The target is a bacterial virulence factor domain-containing protein, possibly a single domain of it.

Target sequence: MATYKILYWQEVPSQIRAEDGEDEITLPMPPKFMERIDQLATQRGLHGSDDYLAQWRWSDEEEREGSAQEVAEAVKAELESNCP

Starting nanobody, numbered sequentially along the chain: DVQLVESGGGLVQPGGSLRLSCAASGDISSLLRMGWYRQAPGKQRELVATISIFNKTAYADSVKGRFTISRDNAKNTVYLQMNSLRPEDTAVYYCNAIILHTAVDILQYWGQGTLVTVSS

In silico complex, binder last:
Amino acid sequence: MATYKILYWQEVPSQIRAEDGEDEITLPMPPKFMERIDQLATQRGLHGSDDYLAQWRWSDEEEREGSAQEVAEAVKAELESNCP
Amino acid sequence: DVQLVESGGGLVQPGGSLRLSCAASGDISSLLRMGWYRQAPGKQRELVATISIFNKTAYADSVKGRFTISRDNAKNTVYLQMNSLRPEDTAVYYCNAIILHTAVDILQYWGQGTLVTVSS
């Protein structure tokens, strides 16, 4: 059983953090997600330091069966499959 | 940790040019954005220009066409080429960096500033 949370910039995921009491795993999304964040920040006028920073947020923690590594990889795969 | 060091400020006549530099050192592996801000006496700090890790740039309306931001990835340095300088560009110019650390924190760093004075 592991807990996980996702680091977002507005609606775009960038990192998954999972922990299971033994391990703590941080797993980045593929580079195209950061490219999308950068594109949206410019398009939405949120490219100034304070405006850009204000959009970063952690999701609520959720639980899932598996090790921290297994859960992080599963969540990453799901987020990748939902990418437009 | 991260340290930002600005250089290139000075005294210049109206219509002149200056090139500011800001070198980043320390743990900078995920340097997401860098930028220049300025603060004139008695005024709030304002955005001048930003550049992302993907070289996407943005400028304040007051400097468009006169200032150019660029970066040198090999030196972890951002530049501000300031042309056609005007007295209203007089300010302390600050470098800013936004970094994503491996501990999943987004951190903001500021330099100590470099003074630019535009007067005859």

All structures and effects here come from computational prediction, not measurement, and real binding may differ.

## Variant 1

With R33G+Q108Y, predicted affinity falls sharply, and no reliable pose emerges. In the parent sequence, Arg33 in CDR1 forms a salt bridge with target Asp38 and packs against target His47 and Tyr52. Gln108 in CDR3 hydrogen-bonds to target Ser49 and touches target Leu53. Either replacement could be responsible.

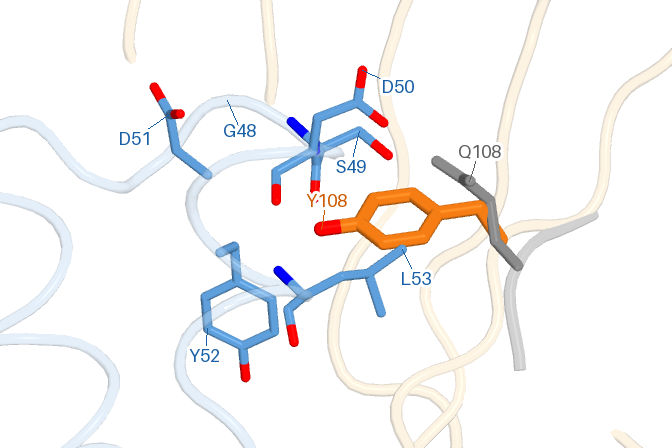
Q108Y overlaid on the parent pose near target Ser49, Asp50 and Leu53, with the old side chain gray, the new orange and the target blue. Here and below, any dashes link polar atoms that lie close in one sampled model; a bond that most other predictions lack is treated as absent in the text.

## Variant 2

R33S+F54H has a negative predicted effect. Ser33, probably too short, makes no lasting target contact. In CDR2, His54 keeps Phe54's packing on target Met34 and Glu35 and hydrogen-bonds to target Asp38, without making up the difference. The starting sequence remains the parent.

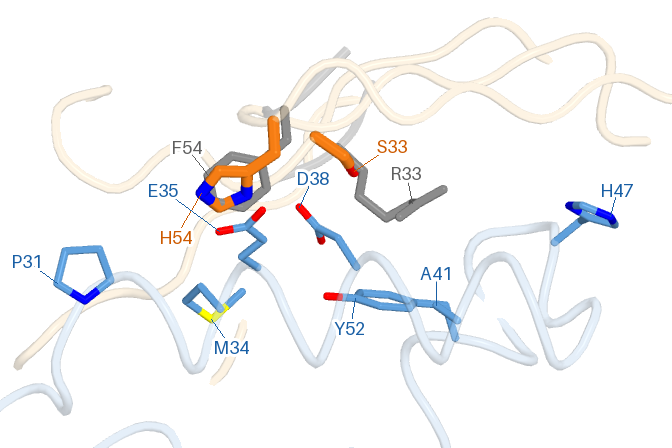
R33S+F54H, with target Met34, Glu35, Asp38, His47 and Tyr52.

## Variant 3

Computed binding goes up with A58N+A103R, which becomes the parent sequence. In CDR2, Ala58 only packs against target His47, while the amide of Asn58 adds a hydrogen bond. Binder Leu47 also meets that histidine as Arg33 leaves it. Arg103 in CDR3, like the alanine, only grazes target Arg17. The new bond is a plausible, though not isolated, cause.

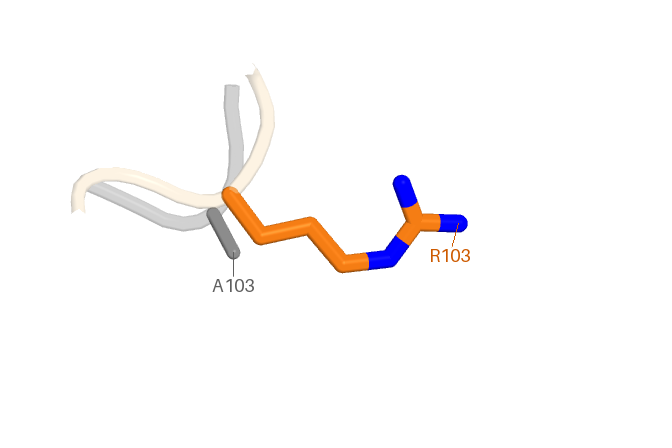
A103R, with no target residue near enough to draw.

## Variant 4

For N58P+L100F, predicted affinity falls. Pro58 still packs against target His47 but has no polar side chain for the hydrogen bond. In CDR3, Leu100 hardly reaches target Gln15, whereas Phe100 rests on both Gln15 and target Leu7. More packing does not ensure a better design.

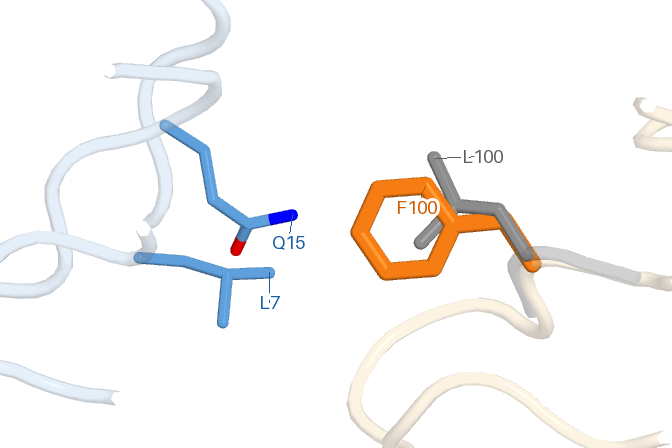
L100F beside target Leu7 and Gln15.

## Variant 5

The predicted effect of F54S+N58R is negative. Arg58 preserves the contacts with target His47. Ser54 hydrogen-bonds to target Asp38 but gives up the ring's packing on target Met34, which binder Leu32 also leaves. Arg33 loses its salt bridge. A small polar residue may cover this stretch of helix poorly.

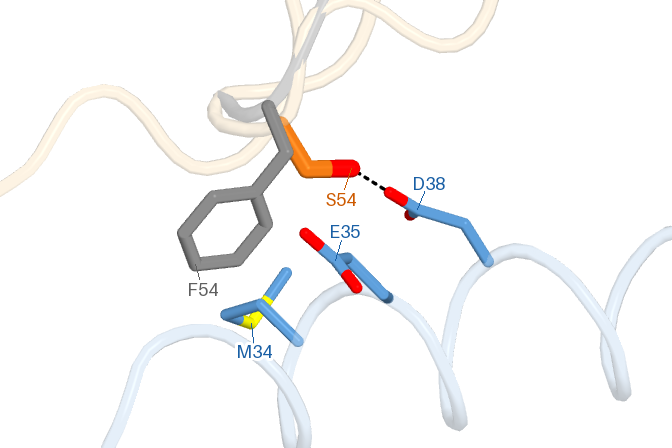
F54S near target Met34, Glu35 and Asp38, with the old binder overlaid on the new pose.

## Variant 6

L100S+I106N sends computed binding far down, leaving no dependable pose. Leu100 has little target contact to lose, but Ile106 in CDR3 sits on target Leu53 and Trp56. Placing a polar amide on that hydrophobic patch is the likelier problem.

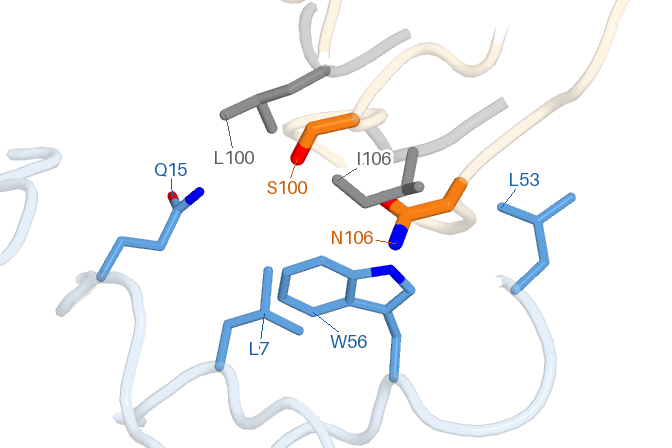
L100S+I106N, with target Leu7, Gln15, Leu53 and Trp56.

## Variant 7

Predicted affinity drops steeply with I98P+I106F, and the binder cannot be placed with confidence. The parent's Ile98 in CDR3 packs against target Ser49, Tyr52 and Leu53. Proline may distort the backbone there, while Phe106, though hydrophobic, may be too bulky for the isoleucine's place.

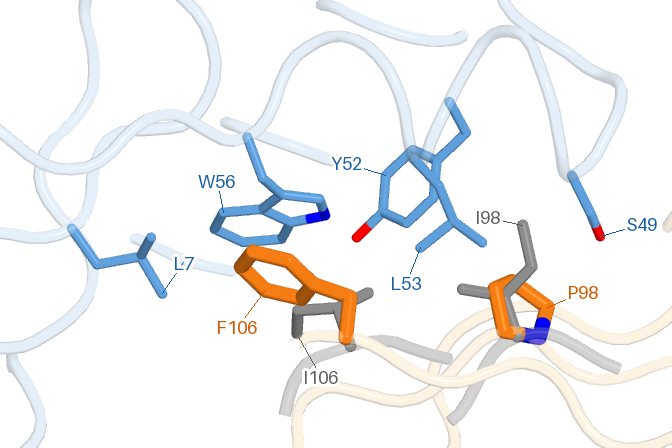
I98P+I106F, with target Ser49, Tyr52, Leu53 and Trp56.

## Variant 8

R33W+I106Y has a strongly negative predicted effect, again without a trustworthy pose. Large rings replace Arg33, beside target Asp38 and Tyr52, and Ile106, on target Leu53 and Trp56. Crowding at either site is plausible.

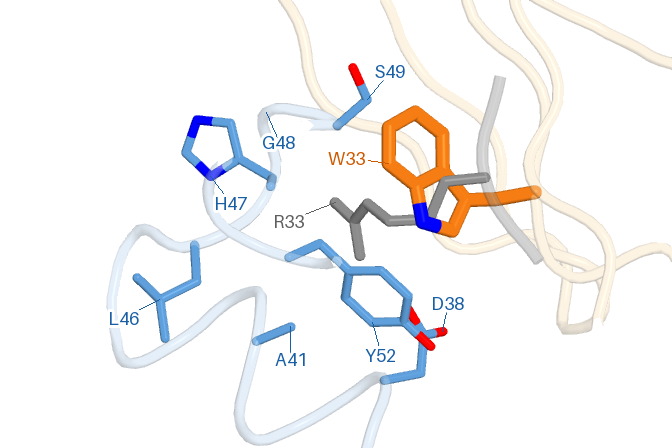
R33W among target Asp38, His47, Ser49 and Tyr52.

## Variant 9

Computed binding goes down with L32V+K56L. In CDR1, Leu32 spans target Met34 and Trp56, but the shorter Val32 reaches only Met34. In CDR2, Leu56 packs against target Asp38 and Gln39, where lysine makes only faint contact with Asp38 and target Thr42. Lost coverage of the tryptophan may outweigh this gain.

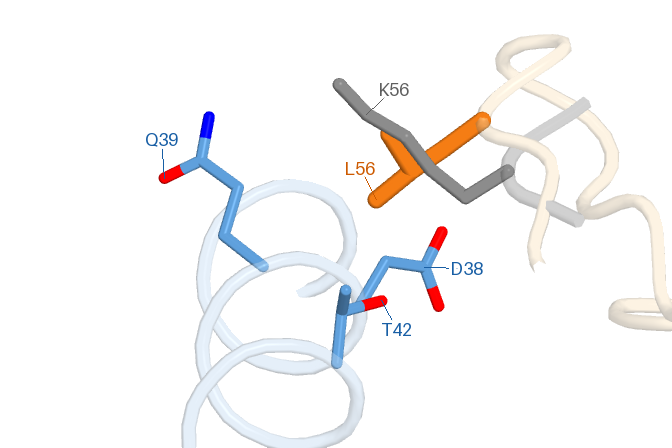
K56L near target Asp38, Gln39 and Thr42.

## Variant 10

V104G+Q108K leaves predicted affinity about level, so the parent sequence stays. In CDR3, Gly104 exchanges valine's packing on target Gln15, Thr26 and Trp58 for a backbone hydrogen bond to Gln15. Lys108 forms a salt bridge with target Asp50, replacing glutamine's hydrogen bonds to Asp50 and target Ser49 and its packing on target Leu53. Gains and losses may cancel.

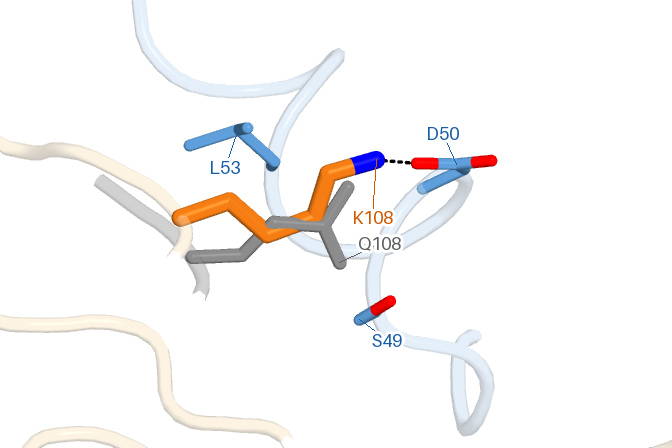
Q108K near target Ser49, Asp50 and Leu53.

## Variant 11

With F54K+I106F, computed binding goes down sharply and the pose is uncertain. Lys54 offers charge near target Glu35 and Asp38, but removes the ring that lies against them and Met34. A ring at binder position 106 again accompanies a large loss, suggesting limited room by target Leu53 and Trp56.

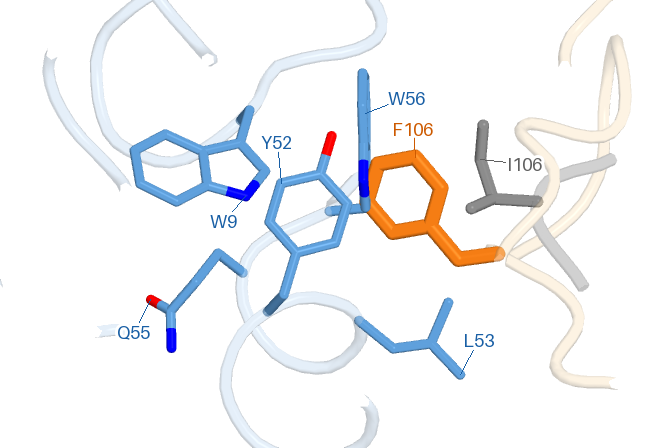
I106F overlaid on the parent pose near target Trp9, Leu53 and Trp56.

## Variant 12

The predicted effect is negative for F54M+V104L. Met54 packs against target Pro31 and Met34, leaving target Glu35 and Asp38. Leu104 touches target Arg17 and Trp58, with a backbone hydrogen bond to the latter. As in variant 5, Leu32 leaves Met34 and Arg33 loses its salt bridge, so the ring at 54 may help seat the binder.

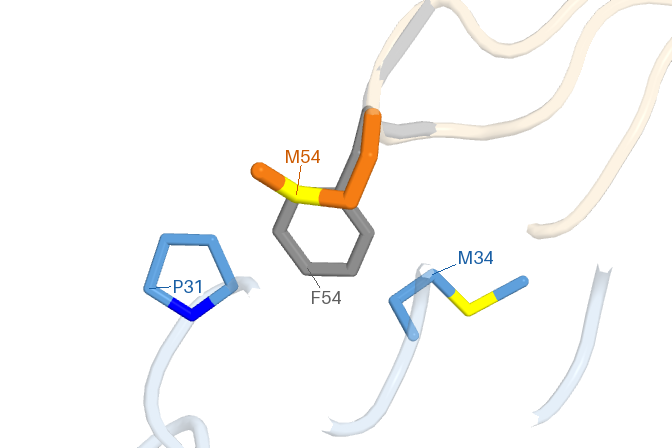
F54M near target Pro31 and Met34, with the old binder overlaid on the new pose.

## Variant 13

Under I98Y+Q108E, predicted affinity falls a long way, and no credible pose results. Tyr98 may overfill the isoleucine's space against target Ser49, Tyr52 and Leu53. Glu108 replaces a hydrogen-bond partner of target Asp50 with a negative charge that could repel it.

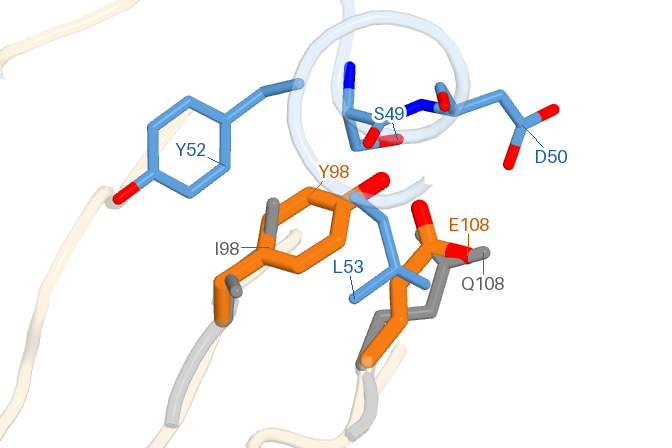
I98Y+Q108E overlaid on the parent pose near target Ser49, Asp50, Tyr52 and Leu53.

## Variant 14

N96M+Q108P has a large negative predicted effect, with no well-defined pose. Asn96 in CDR3 only brushes target Ser49, and methionine may crowd it. Pro108 cannot reproduce glutamine's hydrogen bonds to target Ser49 and Asp50, and it may also bend the loop.

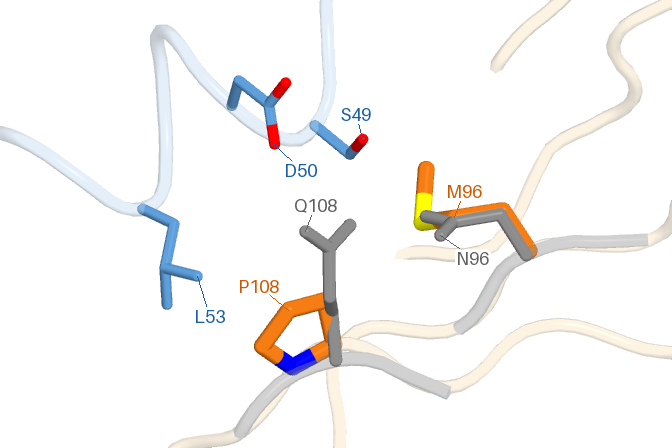
N96M+Q108P overlaid on the parent pose near target Ser49, Asp50 and Leu53.

## Variant 15

Predicted affinity rises with F54Y+V104G, the new parent sequence. Tyr54 retains the aromatic packing on target Met34, Glu35 and Asp38. Gly104 again trades side-chain packing for a backbone hydrogen bond to target Gln15. Binder Asn58 loses its bond to target His47, and Ile106 leaves target Leu53. These contacts do not readily explain the gain, and neither mutation is tested alone.

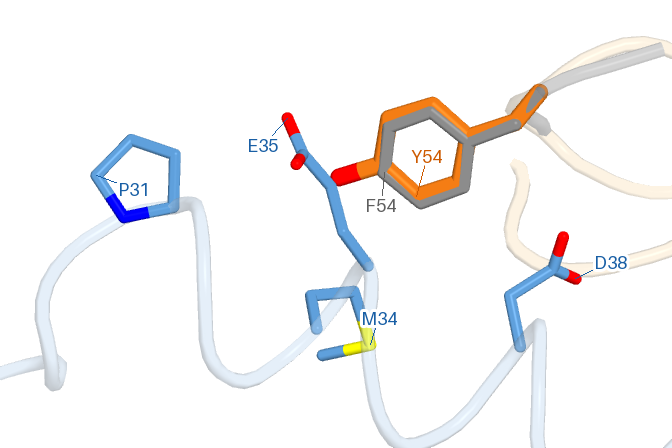
F54Y against target Pro31, Met34, Glu35 and Asp38.

## Variant 16

R33L+S52L has a positive predicted effect and is carried forward. Arg33's salt bridge and the hydrogen bond from Ser52 in CDR2, both to target Asp38, disappear. Instead, Leu33 packs against target Ser49 and Tyr52, and binder Leu52 against target Asp38 and Tyr52. Binder Leu32 joins them on the tyrosine, while binder Thr50 hydrogen-bonds to the backbone of target His47. Hydrophobic packing around this ring seems to outweigh the lost polar contacts.

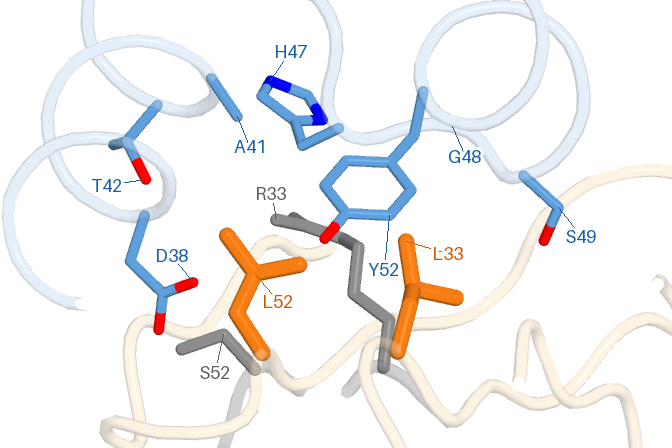
R33L+S52L near target Asp38, His47, Ser49 and Tyr52.

## Variant 17

Computed binding goes down with L33M+R103Q, which is not kept. Met33 maintains leucine's contacts with target Ser49 and Tyr52 and also reaches target His47. Gln103 preserves the backbone hydrogen bond to target Arg17. The contacts leave the decline unexplained, though methionine's flexibility or the lost charge might contribute.

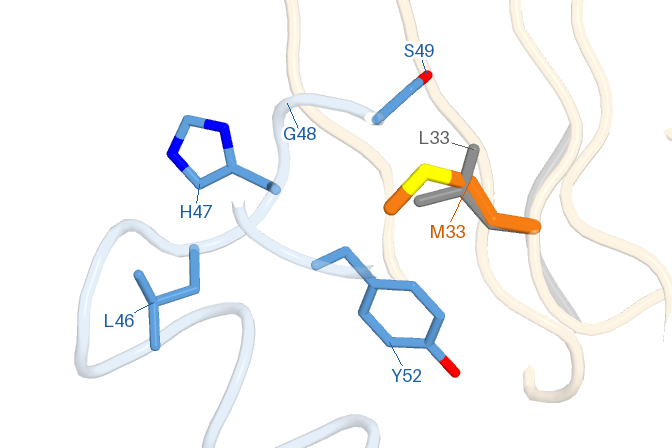
L33M beside target His47, Ser49 and Tyr52.

## What the target favors

The best design is variant 16, carrying R33L+S52L+F54Y+A58N+A103R+V104G. Its predicted affinity is far above that of the start, and its interface is modelled with confidence.

Final sequence: DVQLVESGGGLVQPGGSLRLSCAASGDISSLLLMGWYRQAPGKQRELVATILIYNKTNYADSVKGRFTISRDNAKNTVYLQMNSLRPEDTAVYYCNAIILHTRGDILQYWGQGTLVTVSS

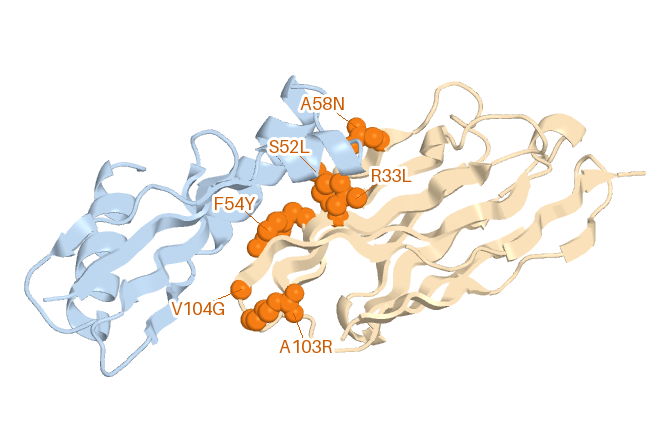
The final complex, with the target pale blue, the binder pale orange and the mutated side chains as orange spheres.

The predictions favor medium-sized aliphatic side chains at the center: binder Leu32, Leu33, Leu52 and Ile98 around target Tyr52, with Leu32 and Ile106 on target Trp56. Binder position 54 does best with tyrosine or phenylalanine against target Met34, Glu35 and Asp38. A salt bridge to Asp38 is not required.

Polar groups suit the edges. In the final model, binder Thr50 and Asn58 hydrogen-bond to target His47, and framework Tyr37 and CDR3 Asn96 to target Ser49. Binder position 104 tolerates glycine, and 108 accepts glutamine or, apparently, lysine.

The predictions disfavor very small residues or tryptophan at binder position 33, shortening Leu32, rings at 98 or 106, asparagine at 106, proline at 58, 98 or 108, and glutamate at 108 near target Asp50. Because every variant pairs mutations, each of these preferences remains an inference.